Client: The target is a Mut7-C RNAse domain-containing protein from Chloroflexota, possibly just one domain of it. How does the starting minibinder sit on it?

Target sequence: MHAHGNSGSARFVADTMLGRLARWLRILGYDTHYDPALDDDALLRIAQAEDRILLTRDHALARRGGPSAFLIDHDDLLAQIQAIRQRFGDPLDAPFSRCPVCNARLVPVPREAVAAYVPAFVWQQHERFHRCPSCDRIYWPGTHFERMQAVLRALQIRCAPLEDHEGLRSSP

Starting design: QRKLAYVGADVSVVEEDGDYWLRIKLKPKKGKPRILQGIGEELLPGPKTEKVLKELEKEAEEYKEEIKKELEANQ

Co-folded model of the target and the binder:
């Protein structure tokens, strides 16, 4: 295994089939390029040009990418995230620091500065707001985000080496 | 006591690839529509259930009513 020499700062480009993974990697603080309009050649060029690991479920594409690609074998999102954490380490950026839509770094916004731009129920119940400078969306960390982090922490403890283990797909 | 910079809102539960988002699209007095979102995915143990979706949809309807009352009071 050859890490990019920058432990905890691996950057990604995700294959078009991995949109959900790309969104959640961004939410967790990984710099993740994702554009569903890209073909395989463009994905490989971006991986090389930007020093990114290409994430894919396509075996042939992973082979073409060689050491710059990482094959995602799991169907389950939490297992996919865990595989990435195990191979490449935790993200350099904090959770809630990247826009899930456009990958830009979010800018904290004082609660008072958003008072005129959020409904009362949002403003009264939340203290932390971030804005995406690229798409101008305003975000706050909801209870669902906090639950996701708790589930990922629990999965780290349970260490299930050959099976997908996640809360959303624990059936059957 | 708040002065609002918007005149309307659309509140919805949006599903994207198995993720559920409470999305609010604000109609501003000036400028482009703005989207507000709570960051999160329902990562409940096991498969997603109708109970979770019903709770989110109920919450969205309650928020629609709260926003409507707030806008009426702000006129």
């Amino acid at each position: 295994m050859h890490a990019h020499g920058n432990s905890g700062s691996a950057r990604f480009v995700a294959d078009t089939m991995l949109g959900r993974l790309a969104r959640w990697l961004r939410i967790l603080g990984y710099d993740t390029h994702y554009d569903p309009a890209l073909d395989d050649d463009a994905l490989l060029r971006i991986a090389q040009a930007e020093d990114r690991i290409l994430l894919t479920r396509d075996h042939a594409l992973a082979r073409r990418g060689g050491p710059s690609a990482f094959l995602i074998d799991h169907d389950d999102l939490l297992a996919q995230i865990q595989a990435i954490r195990q191979r490449f380490g935790d993200p350099l950026d904090a959770p809630f620091s990247r826009c899930p839509v456009c990958n830009a770094r979010l800018v904290p916004v004082p609660r008072e500065a958003v008072a005129a731009y959020v409904p009362a129920f949002v403003w009264q119940q939340h203290e932390r707001f971030h804005r995406c400078p690229s798409c101008d969306r305003i975000y706050w960390p909801g209870t669902h985000f906090e639950r996701m982090q708790a589930v990922l922490r629990a999965l780290q403890i349970r260490c299930a080496p050959l099976e997908d283990h996640e809360g959303l797909r624990s059936s059957p | 006591q708040r002065k609002l910079a918007y005149v309307g809102a659309d509140v919805s539960v949006v599903e994207e690839d198995g993720d559920y988002w409470l999305r609010i699209k604000l109609k501003p007095k000036k400028g482009k529509p703005r989207i507000l979102q709570g960051i999160g995915e329902e990562l409940l143990p096991g498969p997603k259930t109708e109970k979770v979706l019903k709770e989110l949809e109920k919450e969205a309807e309650e928020y629609k009513e709260e926003i409507k009352k707030e806008l009426e009071a702000n006129q």

Consultant: Every structure and outcome here is computed, with none measured in a laboratory. The binder's third strand pairs with the target strand around Ile138 and Trp140. Binder Ile39 rests among target Phe96, Tyr139 and Phe145, while the binder's helix covers target Phe121. Binder Asp17 and Asp19 meet target Arg20 and Arg23.

Client: Take that as the baseline, with all edits made on the binder. What does Ile39→Val do?

Consultant: It is predicted to be harmless, and the baseline stays. The smaller valine keeps the loop's backbone hydrogen bonds and still reaches target Ile27, Phe96, Tyr139 and Phe145.

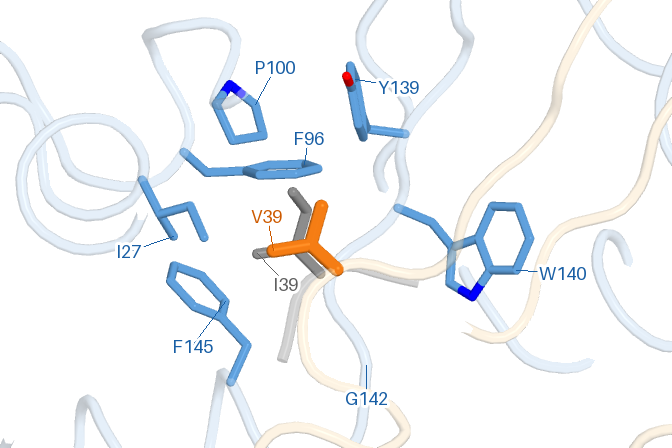
Ile39→Val near target Phe96, Tyr139 and Phe145, with the old side chain gray, the new one orange and target residues blue. In every panel, a dashed line is a polar contact in that particular model; the text goes by what most predictions agree on, which may be fewer bonds.

Client: What about Arg34→Lys, Gly38→Asp and Pro45→Leu together?

Consultant: The predicted effect is strongly negative. Binder Arg34 normally holds target Asp136 through a salt bridge and a hydrogen bond, which lysine may reproduce poorly. But this variant has no reliable placement, so the cause remains open.

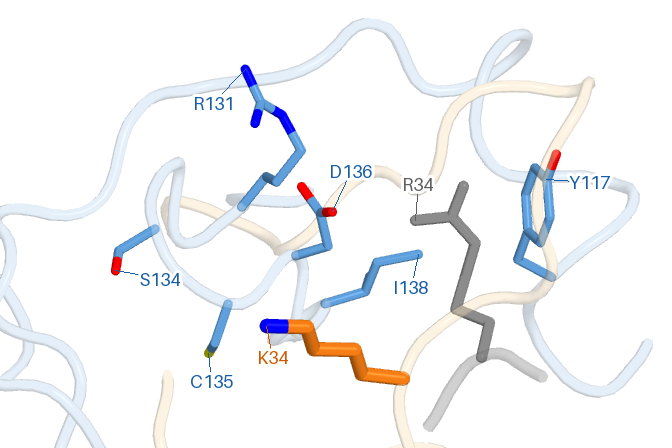
Arg34→Lys beside target Asp136 and Ile138.

Client: And Glu70→Asp, in the helix?

Consultant: The prediction is essentially unchanged, so Glu70 stays. The shorter acid still lies against target Ala120 and hydrogen-bonds to its backbone, suggesting that either length serves.

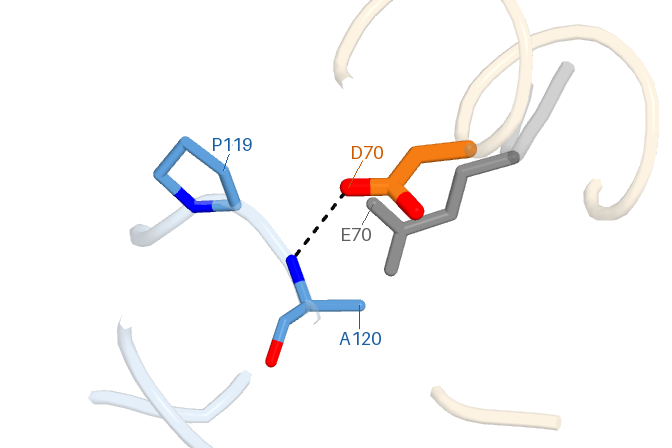
Glu70→Asp beside target Pro119 and Ala120.

Client: How do Lys27→Tyr, Gln37→Asn and Glu66→Leu fare?

Consultant: They are predicted to stabilize the complex, and this variant becomes the baseline. Leu66 meets target Phe121 as glutamate did, and a hydrophobic side chain plausibly suits that ring better. Asn37 keeps its contact with target Tyr139 but loses the backbone bond to Trp140. Binder position 27 makes no lasting contact either way, and no edit can take sole credit.

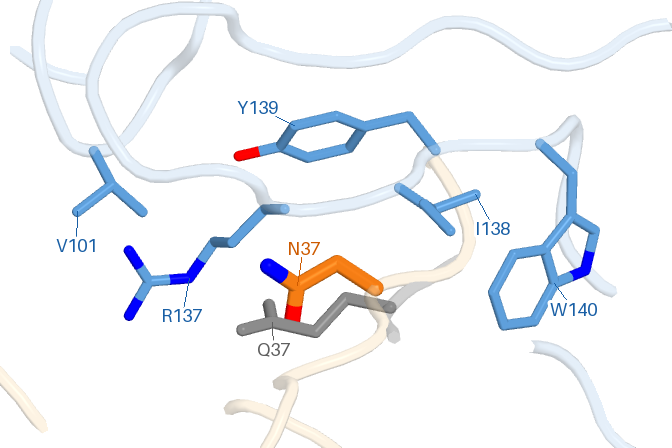
Gln37→Asn beside target Ile138, Tyr139 and Trp140.

Client: What happens with Asp19→Glu, Leu36→Phe and Leu44→Phe?

Consultant: This set is predicted to be very harmful. Glu19 keeps the salt bridge to target Arg20, and Phe36 adds target Tyr117 to its neighbors Val118 and Trp140. However, Phe44 loses the backbone bond to target Arg20, and binder Tyr6 leaves target Val118. The new rings may crowd the interface.

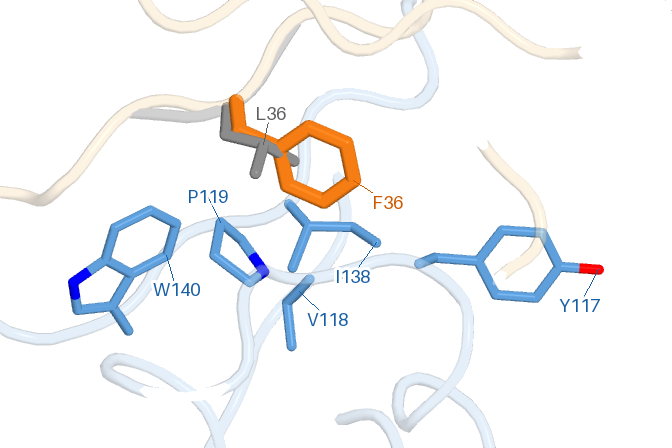
Leu36→Phe among target Tyr117, Val118 and Trp140.

Client: Suppose we combine Ile39→Met, Leu44→His and Ile67→Trp.

Consultant: The predicted effect is negative. Met39 trades target Met148 for Trp140, His44 stops resting against target His144 and Arg147, and Trp67 reaches the same target Pro119 and Phe121 as isoleucine. These shifts do not single out a cause.

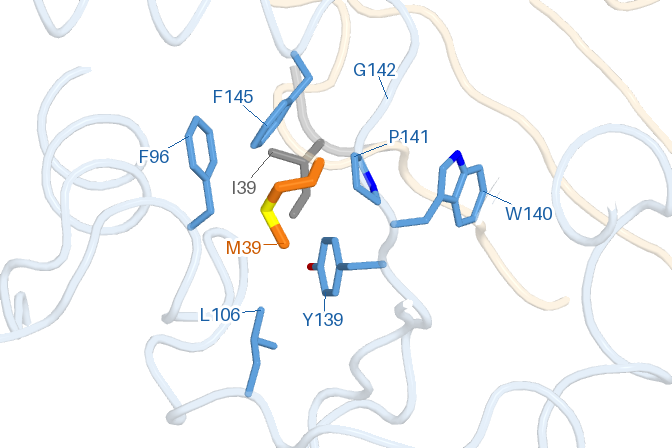
Ile39→Met among target Phe96, Tyr139, Trp140 and Phe145.

Client: What about Gly38→Ile, Leu44→Ile and Pro45→Met?

Consultant: Together they are predicted to be harmless, leaving the baseline in place. Ile38 settles against target Trp140, which glycine only grazes. Ile44 loses the backbone bond to target Arg20, and Met45 keeps target Val151 but releases Trp24 and Leu78. Gains and losses may cancel.

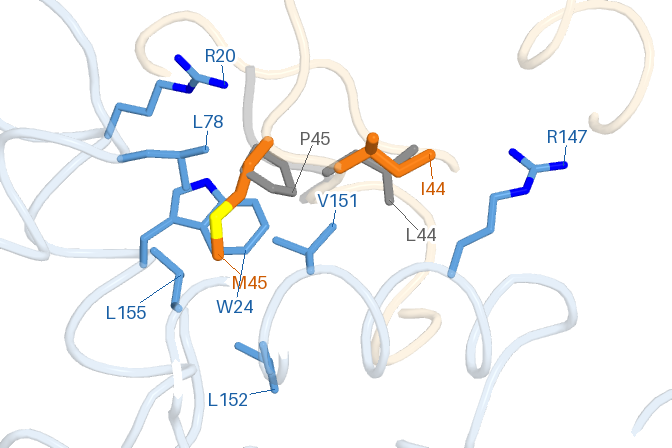
Leu44→Ile and Pro45→Met near target Arg20, Trp24, Arg147 and Val151.

Client: And Ile39→Met with Glu59→Asn and Glu70→Trp?

Consultant: That combination is predicted to destabilize the complex. Met39 moves from target Phe145 and Met148 toward Pro100. Asn59 drops a hydrogen bond to target Thr143, and Trp70 drops the one to target Ala120. Binder Arg2 also loses its bonds to the target backbone, perhaps displaced by the tryptophan.

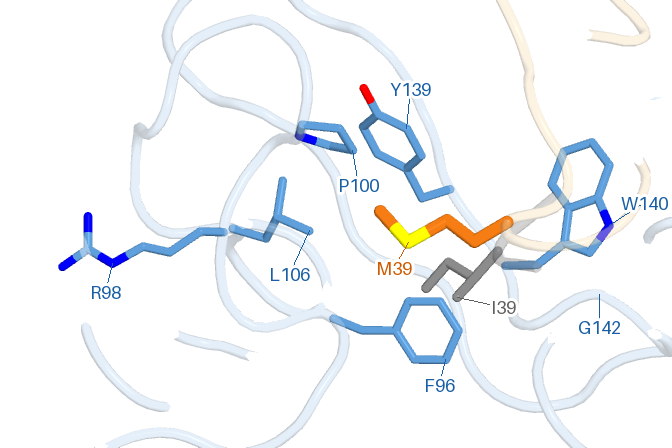
Ile39→Met near target Phe96, Pro100 and Tyr139.

Client: How about Gly38→Asp, Glu42→Leu and Leu44→Gln?

Consultant: These edits are predicted to be helpful, and all enter the baseline. Where glutamate had no stable partner, Leu42 reaches target Ile27 and Pro100, a hydrophobic patch that should suit it. Asp38 lies against target Trp140 and Gly142, while Gln44 only brushes the surface. Leu42 is a plausible contributor, though it is not isolated.

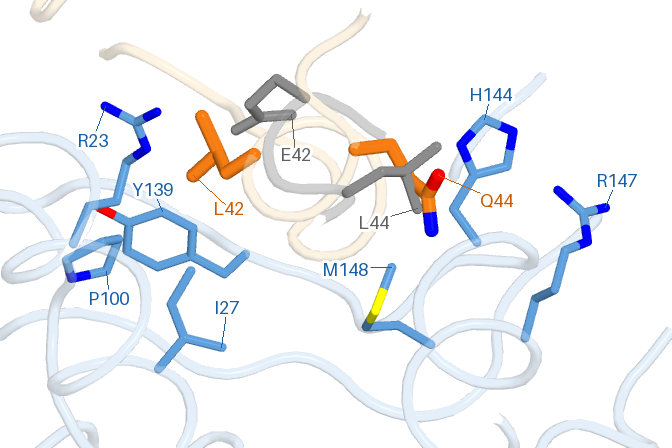
Leu44→Gln and Glu42→Leu near target Ile27, Pro100 and His144.

Client: What comes of Tyr6→Trp, Trp21→Val and Pro45→Ile?

Consultant: They are predicted to destabilize the complex severely. In the baseline, Tyr6 covers target Tyr117 and Val118, Trp21 lies along target Arg23, and Pro45 touches target Trp24. Disturbing these separate supports together may be too much, but the variant's position is too uncertain to tell.

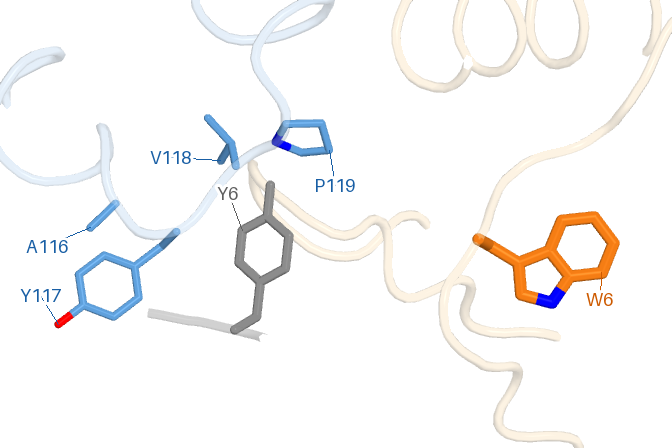
Tyr6→Trp, overlaid on the baseline pose, beside target Tyr117 and Val118.

Client: And Leu4→Ile, Tyr6→Met and Ile67→Val?

Consultant: Their predicted effect is negative. Met6 keeps target Tyr117 but loses Val118, and neighboring binder Ala5 slips off Tyr117. Ile4 remains marginal, and Val67 keeps isoleucine's partners. Tyrosine's flat ring may fit this target loop better than a flexible chain.

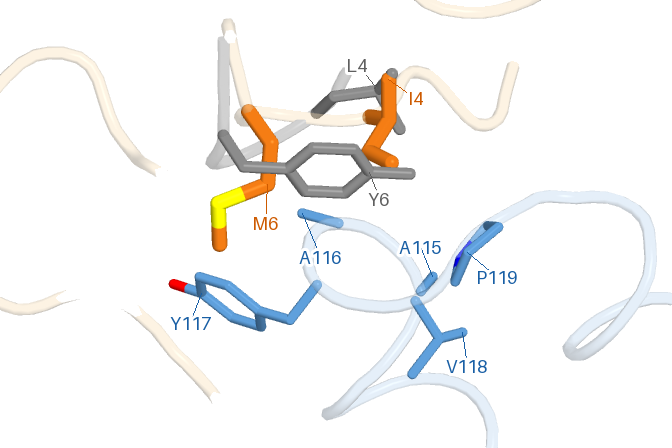
Tyr6→Met and Leu4→Ile near target Ala116, Tyr117 and Val118.

Client: What do Asp19→Arg, Leu66→Phe and Glu70→Arg do?

Consultant: They are predicted to be very harmful, and no dependable arrangement emerges. Binder Asp19 normally forms salt bridges with target Arg20 and Arg23, so arginine there would probably be repelled. The helix edits, facing target Phe121 and Ala120, could also contribute.

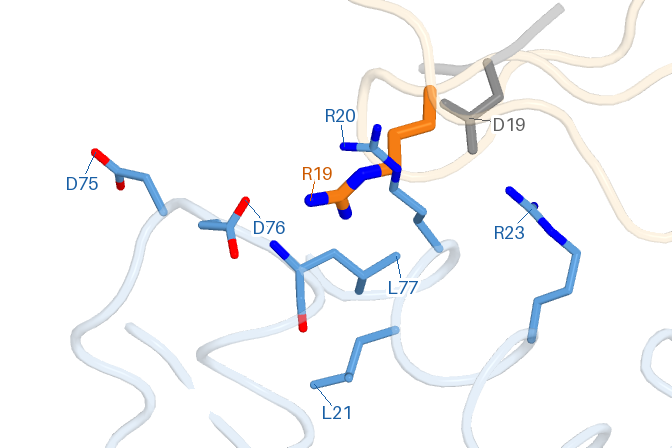
Asp19→Arg, overlaid on the baseline pose, near target Arg20 and Arg23.

Client: What if we make Asn37→Gln, Asp38→Gly and Lys51→Glu?

Consultant: The predicted effect is negative. Gln37 lacks the backbone bond to target Trp140 that Asn37 has in this baseline, and Gly38 hardly reaches that residue. Binder Leu42 and Leu43 both leave target Ile27, while position 51 stays off the interface. Restoring the starting residues at 37 and 38 may unsettle the following loop.

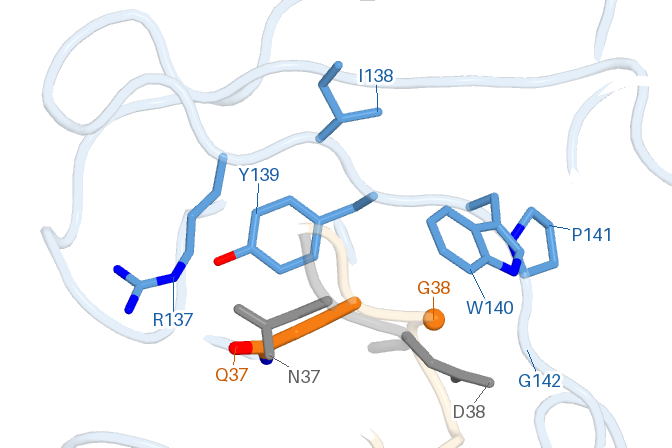
Asn37→Gln and Asp38→Gly along target Ile138, Tyr139 and Trp140.

Client: And Pro45→Leu alone?

Consultant: It is predicted to be harmful. Binder position 45 exchanges target Trp24 for Leu78, which does not clearly explain the decline. Methionine was tolerated here alongside other edits, so proline may not be indispensable.

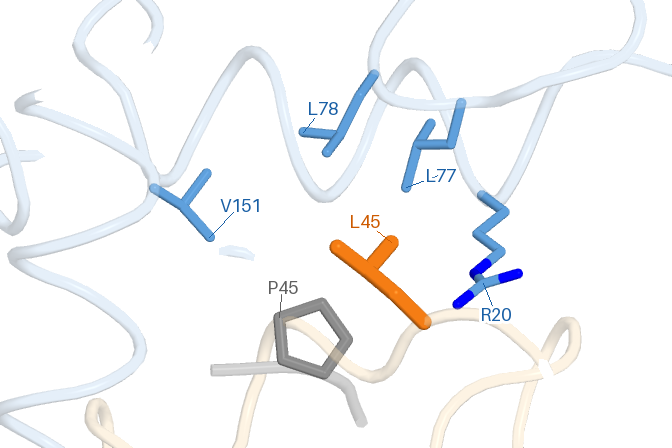
Pro45→Leu near target Leu77 and Leu78, with the baseline binder overlaid on the variant's pose.

Client: How do Ala5→Tyr, Arg34→His and Leu43→Met turn out?

Consultant: The variant is predicted to destabilize the complex. His34 loses the salt bridge and hydrogen bond to target Asp136, and the strand pairing frays at target Ile138 and Trp140. Met43 gives up leucine's close fit against target Trp24, Ile27 and Met148. Tyr5 keeps alanine's contacts, making the other edits likelier causes.

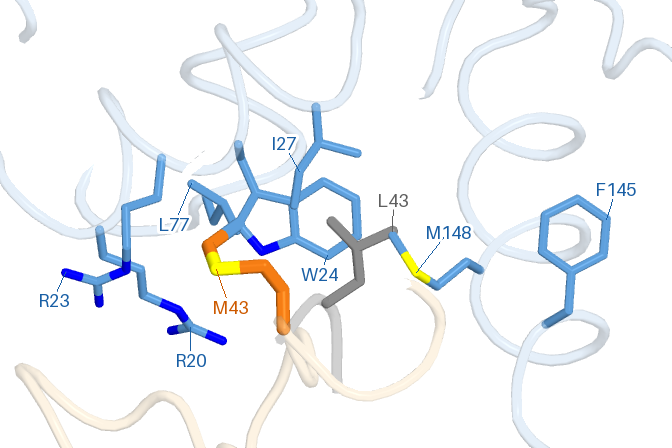
Leu43→Met near target Trp24, Ile27 and Met148.

Client: What about the binder's Arg23→Asp?

Consultant: The predicted effect is positive, and Asp23 joins the baseline. The old arginine sits close to target Arg137, positive against positive, whereas aspartate forms a salt bridge with it. Binder Asn37 also gains a hydrogen bond to Arg137. As this edit comes alone, turning repulsion into attraction is the likely explanation.

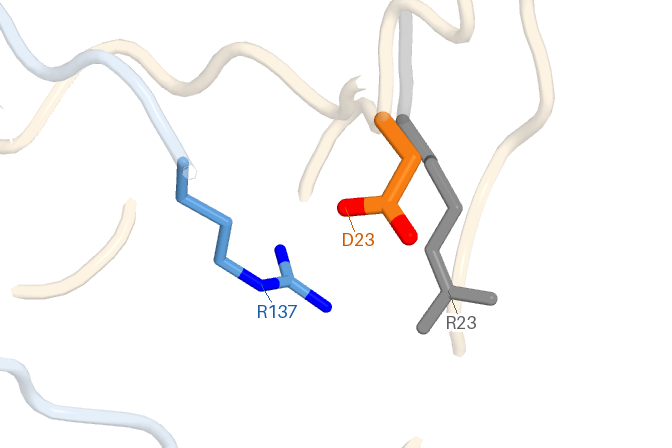
Binder Arg23→Asp facing target Arg137.

Client: What does Leu36→Pro do?

Consultant: A large negative effect is predicted. Binder position 36 keeps target Trp140 but loses Val118, and binder Ile35 loses its backbone bond to target Ile138. Proline lacks an amide hydrogen and restricts the backbone, so it probably distorts the pairing strand.

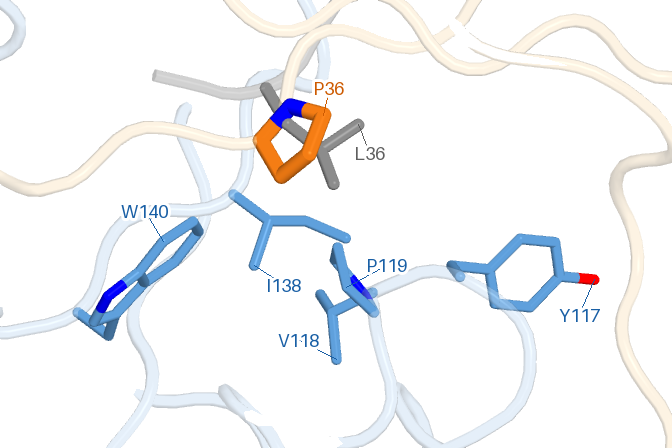
Leu36→Pro among target Val118, Ile138 and Trp140.

Client: And Asn37→Phe?

Consultant: It is predicted to destabilize the complex greatly. Asparagine's hydrogen bond to target Arg137 disappears, along with its backbone bonds to Ile138 and Trp140 and its contact with Tyr139. Binder Asp23 loses its salt bridge too. The ring seems too bulky for this closely paired spot.

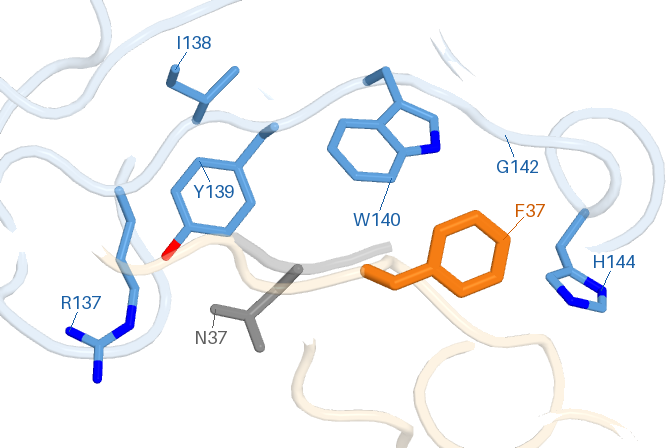
Asn37→Phe near target Arg137, Tyr139 and Trp140.

Client: Which design comes out best overall?

Consultant: The one carrying Arg23→Asp, Lys27→Tyr, Gln37→Asn, Gly38→Asp, Glu42→Leu, Leu44→Gln and Glu66→Leu. Its predicted complex is far more favorable than the starting one, and its interface is modelled with confidence.

Final design: QRKLAYVGADVSVVEEDGDYWLDIKLYPKKGKPRILNDIGELLQPGPKTEKVLKELEKEAEEYKELIKKELEANQ

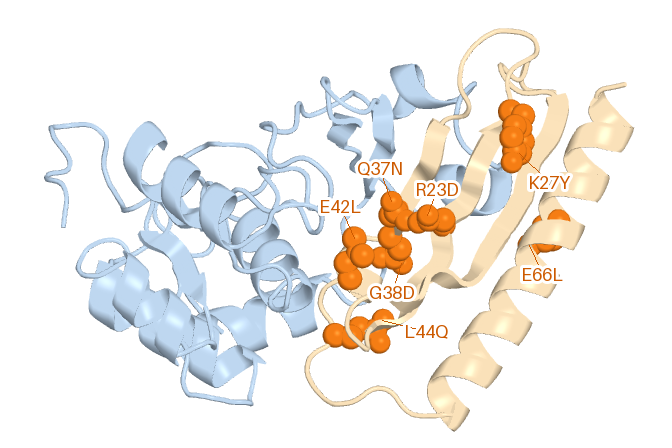
The final complex, with the target pale blue, the binder pale orange and side chains that differ from the start as orange spheres.

Client: So what does this target want from a binder?

Consultant: The predictions favor an intact binder strand paired with target Ile138 and Trp140. Along it, they favor arginine at 34 for target Asp136, leucine at 36, and a small polar residue such as asparagine at 37.

Around that strand, they favor aliphatic side chains: isoleucine or valine at binder 39 against target Phe96 and Tyr139, leucines at 42 and 43 against target Ile27, and Leu66 and Ile67 over target Phe121. Binder Tyr6 appears to suit target Tyr117 and Val118. Acids are favored at binder 17 and 19 for target Arg20 and Arg23, and at binder 23 for target Arg137, while binder 70 accepts either acid.

The predictions argue against proline at binder 36, phenylalanine at 37, leucine at 45, and positive charge facing the target's arginines. Those at 36, 37, 45 and 23 rest on single edits, whereas most other preferences are inferred from contacts and combined edits.